# Editing a nanobody against an SRPBCC domain-containing protein

The target, an SRPBCC domain-containing protein from Galbibacter orientalis: MESIEHINYIKAPKARVYKTLTSEEGLGQVWTKKLKVKPEVGFINEFDFDEGYITKFKIIELVENNKIVWECTASDKEWIGTKVSFELTEKNNTTTLRLKHYNWKKRTEFYGWCNYNWAMFLLRLKTYCEN

The starting nanobody (VHH): QVQLVESVGGLVQPGDSLRLSCAASGPNADLDLMAWFRQVPGKEREFVSHIDPLGITDYADSVEGRFTISRDSAKRTVYLQMNTLAPEDTAAYYCAARRPAFRRGRKASSYDSWGQGTLVTVSS

Folding the sequences together gives this model.
């Protein structure tokens, strides 16, 4: 099983980063235009990448301001069964965000593309949260 | 929001070439997936091509091999080089942008910023 991993330093409180990653407003600004999001364990977040299907992430863990874990239940075949985790720590008004997208079966071309896109997502998240 | 302005289109003969440009401004313009769509009156906007921030491209089957999309990040400009134009290529051409989304979207509904459109006419 393979894992995509990133670290991001965001000059903002972890509560702001957490709220951005758990709300329709926040994810609508940094990820997809069409989505359905609620911060409840068991809720299935929906993201429309306009590919003819809806990408679905079940929320499997929430620790307020500290941790979010999603499990992909519908999407591109390679994503199904993978998990995304966001872990937040804060020091001196800077949040360290550790992102993992894990349980990939192989390092495919699509895996590499997602590695790049996660970095771009994190840059948009940083820009949004710091302003 | 990214703001987009297309160059002037034109009237050309079959077999001619034409180059369109699209100037982008606003926050995150360099990080967006940029695309060209076209529309014949009475029909839906049709995907032509897109290019991501890394320069990875995609083309509709009807234009592949004839059209080339490119971008100049320093000028914040996206280009569509259209070669071997045919009457079937007559349409209003639109520049569009969407935030990166882990997918190579071909549907107009996935794009959240649009230019005003520019007319390209290929006479028969």

The target site combines helical residues, including W79, W113, N117, M120 and R124, with strand residues F49, D50 and Y53 and loop residues such as W31, E51 and D76. Numbering runs sequentially along each chain, not by an antibody scheme. All structures and outcomes here are computed predictions of the interface, not measurements.

Each variant edits the nanobody and is compared with the working design, the best so far.

## 1. Positions 28, 31 and 103

What happens with N28→D and L31→F in CDR1, plus R103→H in CDR3?

Predicted affinity falls. Originally, N28 touches target R124, L31 meets target M120 and L123, and R103 hydrogen-bonds to target Y53 and S75. Histidine may lack arginine's reach, but the variant's pose is uncertain and no single edit can be blamed.

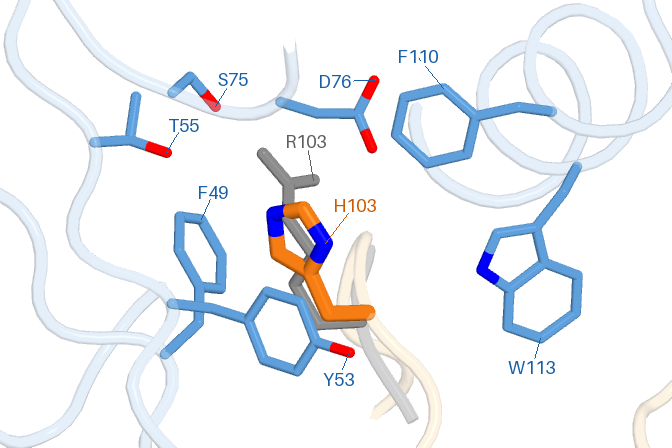
R103→H near target F49, Y53 and S75, with the old side chain gray, the new one orange and target residues blue. Only one of the repeated predictions is pictured each time, with dashes for its possible hydrogen bonds; a bond that most other predictions lack is treated as absent in the text.

## 2. Positions 32 and 53

How do D32→G in CDR1 and P53→L in CDR2 fare?

The variant is predicted to bind worse, and cannot be placed reliably. Glycine removes the acid that pairs with target R124, while leucine replaces a rigid proline resting against target M120. Either could matter.

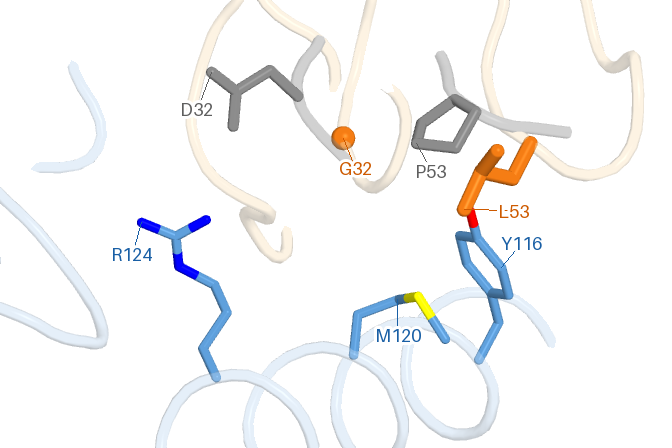
P53→L and D32→G with target Y116, M120 and R124.

## 3. Positions 104 and 106

What follows from R104→K and R106→Y in CDR3?

Predicted affinity rises, and both edits enter the working design. R104 only grazed target E51, whereas K104 lies against target W113. Position 106, previously without a steady contact, makes a backbone hydrogen bond to target E51.

Nearby, nanobody R98 gains a salt bridge to target D50. R103 gains one to target D76 but loses its hydrogen bond to target Y53. This suggests the loop settles differently, though neither edit can be credited separately.

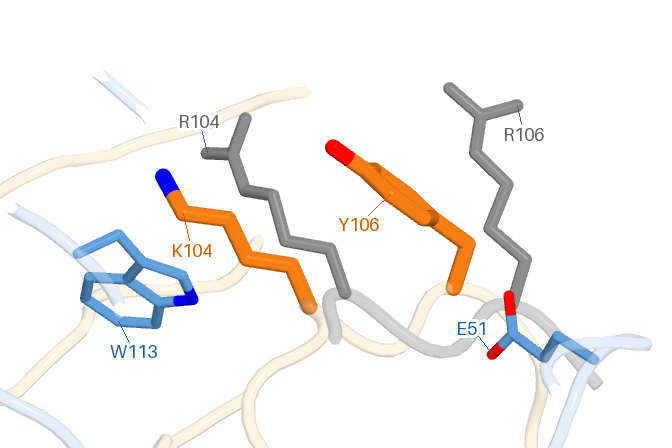
R104→K and R106→Y with target E51 and W113.

## 4. Position 102

What does F102→G do in CDR3?

Predicted affinity falls sharply, and the pose becomes uncertain. The phenylalanine sits among target W31, F49, W79, C114, N117 and W118, with backbone hydrogen bonds to W113 and N117. Glycine presumably leaves this largely aromatic pocket empty and loosens the loop.

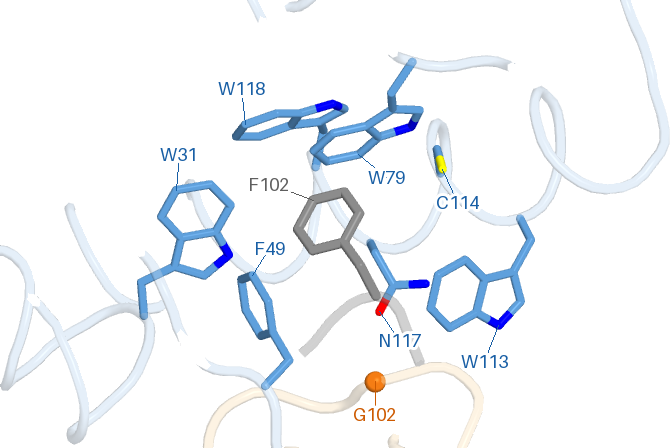
F102→G amid target W31, F49, W79 and W118.

## 5. Positions 100, 102 and 104

How does CDR3 respond to P100→F, F102→P and K104→R?

The variant is predicted to bind far worse, with no dependable pose. P100 lay against target M120 and R124, and K104 against target W113. Losing the F102 ring could alone account for the drop, as variant 4 suggests, so little can be learned about the other edits.

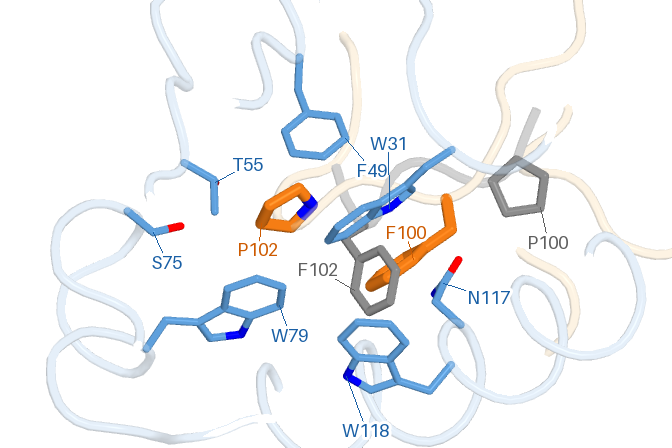
F102→P and P100→F with target W31, F49, W79 and W118.

## 6. Positions 99 and 103

What comes of R99→K with R103→Y in CDR3?

Predicted affinity falls. Lysine loses arginine's hydrogen bond to the backbone of target G28 and sits near like charges on target K33 and R124. Tyrosine touches target F49 and Y53 and still hydrogen-bonds to S75, but gives up the D76 salt bridge and F110 contact. Either trade could be costly.

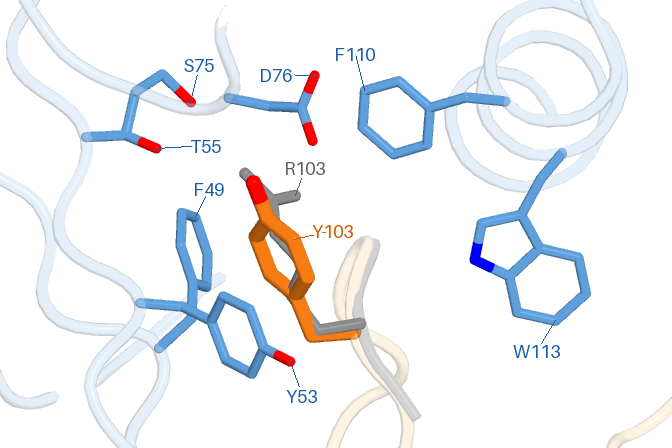
R103→Y with target F49, Y53, S75, D76 and F110.

## 7. Positions 102 and 109

Where do F102→L and S109→M in CDR3 lead?

This pair is predicted to bind worse. Leucine keeps contact with target F49 and W79 but not W31, C114 or W118, suggesting incomplete filling of the pocket. Position 109 loses its backbone hydrogen bond to target K33, and nanobody D32 loses its salt bridge, so the cost may be shared.

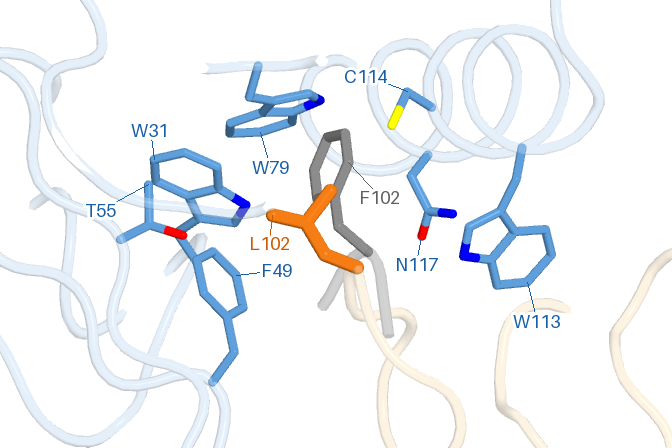
F102→L with target W31, F49, W79 and C114.

## 8. Position 101

What is the effect of A101→L in CDR3?

Predicted affinity rises, and the working design adopts leucine. Alanine touched only target F49, while leucine also reaches W31 and T32. Nanobody R99 adds a hydrogen bond to the target W31 backbone. Burying more nonpolar surface plausibly outweighs the contacts lost at nanobody D52 and P100.

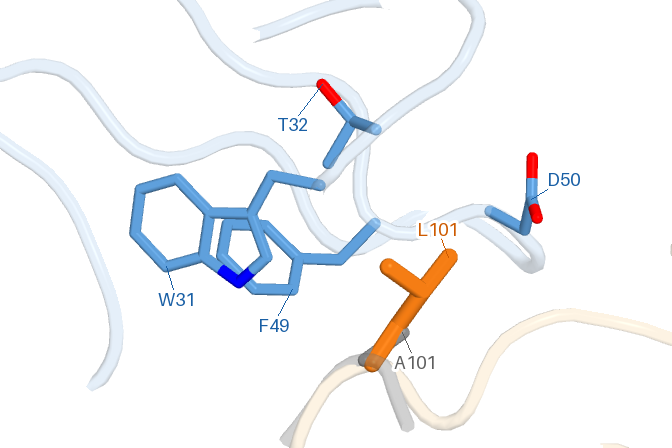
A101→L with target W31, T32 and F49.

## 9. Positions 101, 102 and 103

How do the adjacent CDR3 edits L101→F, F102→Y and R103→K turn out?

Predicted affinity falls steeply. F101 keeps leucine's partners, and K103 retains the salt bridge to target D76. Y102 gains hydrogen bonds to target T55, S75 and D76 but leaves W31 and W118. Its hydroxyl may draw the ring out of its nonpolar seat, although crowding from F101 is also possible.

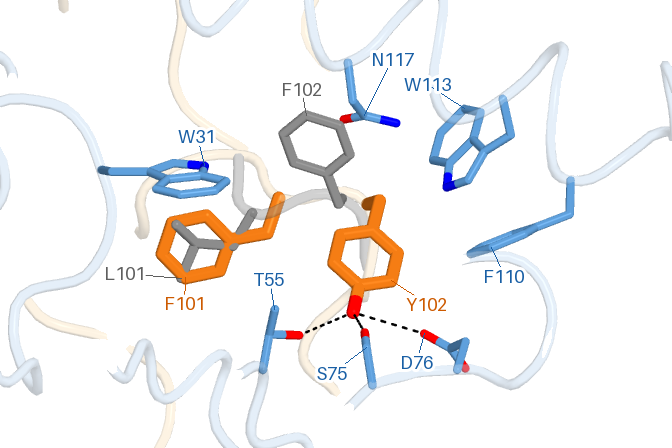
F102→Y and L101→F with target W31, T55, S75 and D76.

## 10. Positions 28, 55 and 103

What results from N28→Y in CDR1, G55→L in CDR2 and R103→W in CDR3?

The variant is predicted to bind better and becomes the working design. Where asparagine merely brushed target R124 and T127, tyrosine rests against both and reaches Y128. Tryptophan trades the salt bridge to target D76 for contact with the aromatic cluster of F49, Y53, W79 and F110. Position 55 has no steady contact before or after, so the new rings are the likelier contributors.

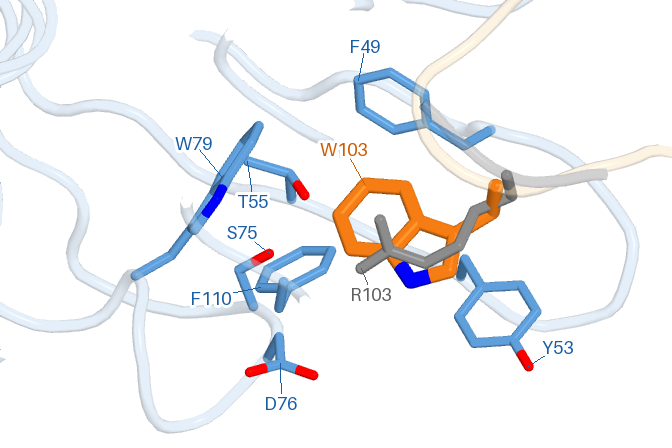
R103→W with target F49, Y53, W79 and F110.

## 11. Position 109

What does S109→Q do in CDR3?

Predicted affinity is essentially unchanged, and serine stays. It only skims target K33, and glutamine finds no lasting partner, consistent with a position at the edge of the interface.

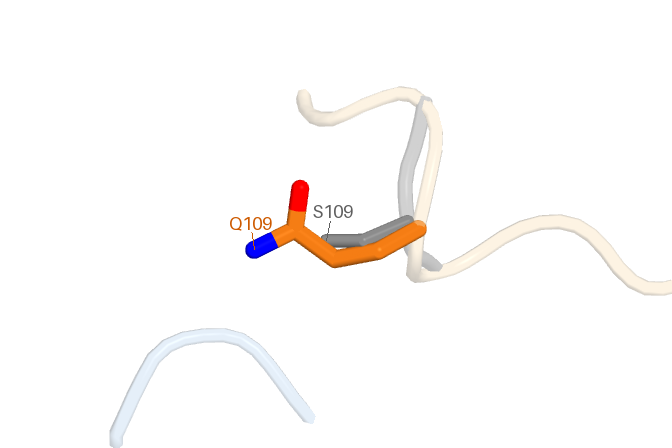
S109→Q, with no target residue close enough to draw.

## 12. Positions 101 and 103

What if L101→A and W103→R restore the starting residues?

The result is predicted to bind much worse. Alanine loses target W31 and T32, while arginine regains the target D76 salt bridge but loses W79 and F110. Here, nonpolar coverage seems worth more than that charge pair.

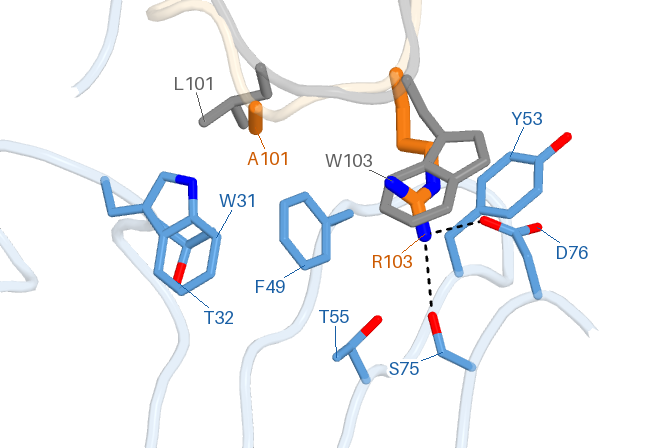
W103→R and L101→A with target W31, T32, F49, Y53 and D76.

## 13. Position 32

How does D32→T in CDR1 fare?

Predicted affinity falls. Neutral threonine cannot keep the salt bridge to target R124 and makes no steady contact. Nanobody Y28 also loses touch with R124, suggesting that the aspartate helps hold this patch together.

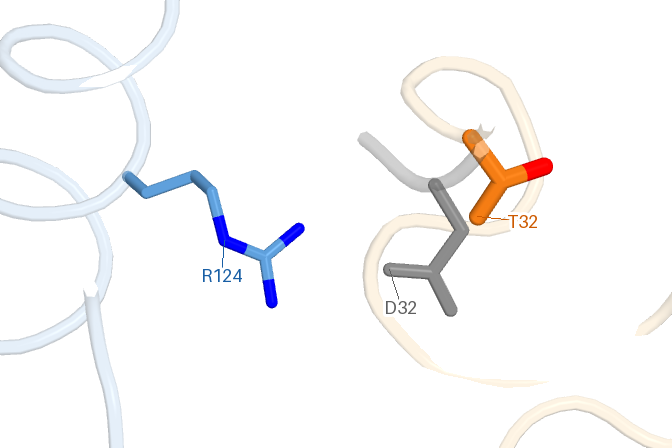
D32→T with target R124.

## 14. Position 104

What happens with K104→R in CDR3 by itself?

Predicted affinity rises, and arginine returns to the working design. It keeps lysine's contact with target W113 and adds a hydrogen bond to N117, probably thanks to its broader guanidinium group. In hindsight, R106→Y may have driven the gain in variant 3, though the surrounding loop has changed since.

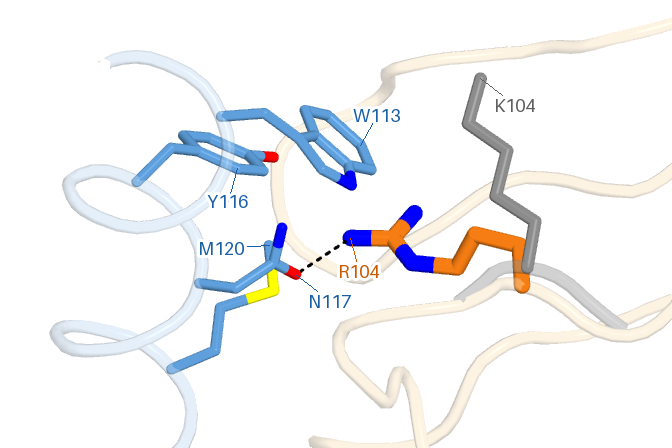
K104→R with target W113 and N117.

## 15. Positions 28, 99 and 103

What follows from Y28→N in CDR1, with R99→M and W103→R in CDR3?

Predicted affinity falls a long way. Methionine avoids the like charge of target R124 and spreads along V30 to K33, but loses hydrogen bonds to the target G28 and W31 backbones. The reversions shed contact with target Y128, F49 and W79, and nanobody R104 loses its bond to target N117. Methionine's own effect cannot be separated.

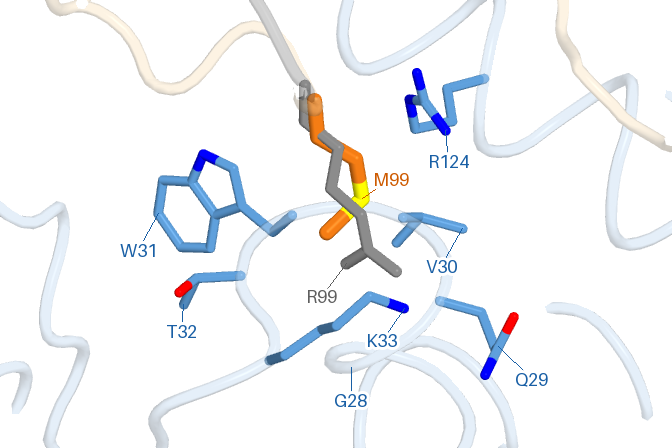
R99→M with target G28, W31, K33 and R124.

## What this target wants

The best design is variant 14: QVQLVESVGGLVQPGDSLRLSCAASGPYADLDLMAWFRQVPGKEREFVSHIDPLLITDYADSVEGRFTISRDSAKRTVYLQMNTLAPEDTAAYYCAARRPLFWRGYKASSYDSWGQGTLVTVSS

It carries N28→Y, G55→L, A101→L, R103→W and R106→Y, has a confidently modelled interface, and is predicted to bind far better than the starting nanobody.

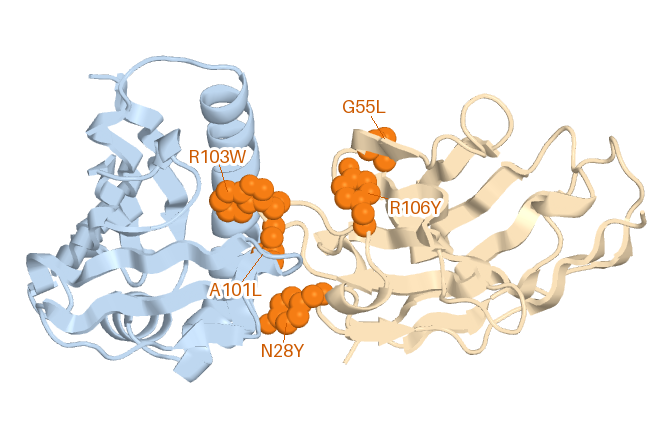
The final complex, with the target pale blue, the nanobody pale orange and side chains that differ from the start as orange spheres.

The predictions favor a nonpolar CDR3 core: leucine at 101 against target W31, T32 and F49, phenylalanine at 102 in the aromatic pocket, and tryptophan at 103 against target Y53, W79 and F110. Around it, they favor aspartate at 32 for target R124 and arginine at 104 for target W113 and N117. Support for nanobody Y28, R99 and Y106 comes only from combined edits, while positions 55 and 109 appear peripheral.

The predictions argue against shrinking 101 or 102, removing the charge at 32, or giving up aromatic contact for extra polar bonds. Not just any ring will do, either: variants with tyrosine at 102 or 103, or histidine at 103, are all predicted to bind worse, although each carries other edits too.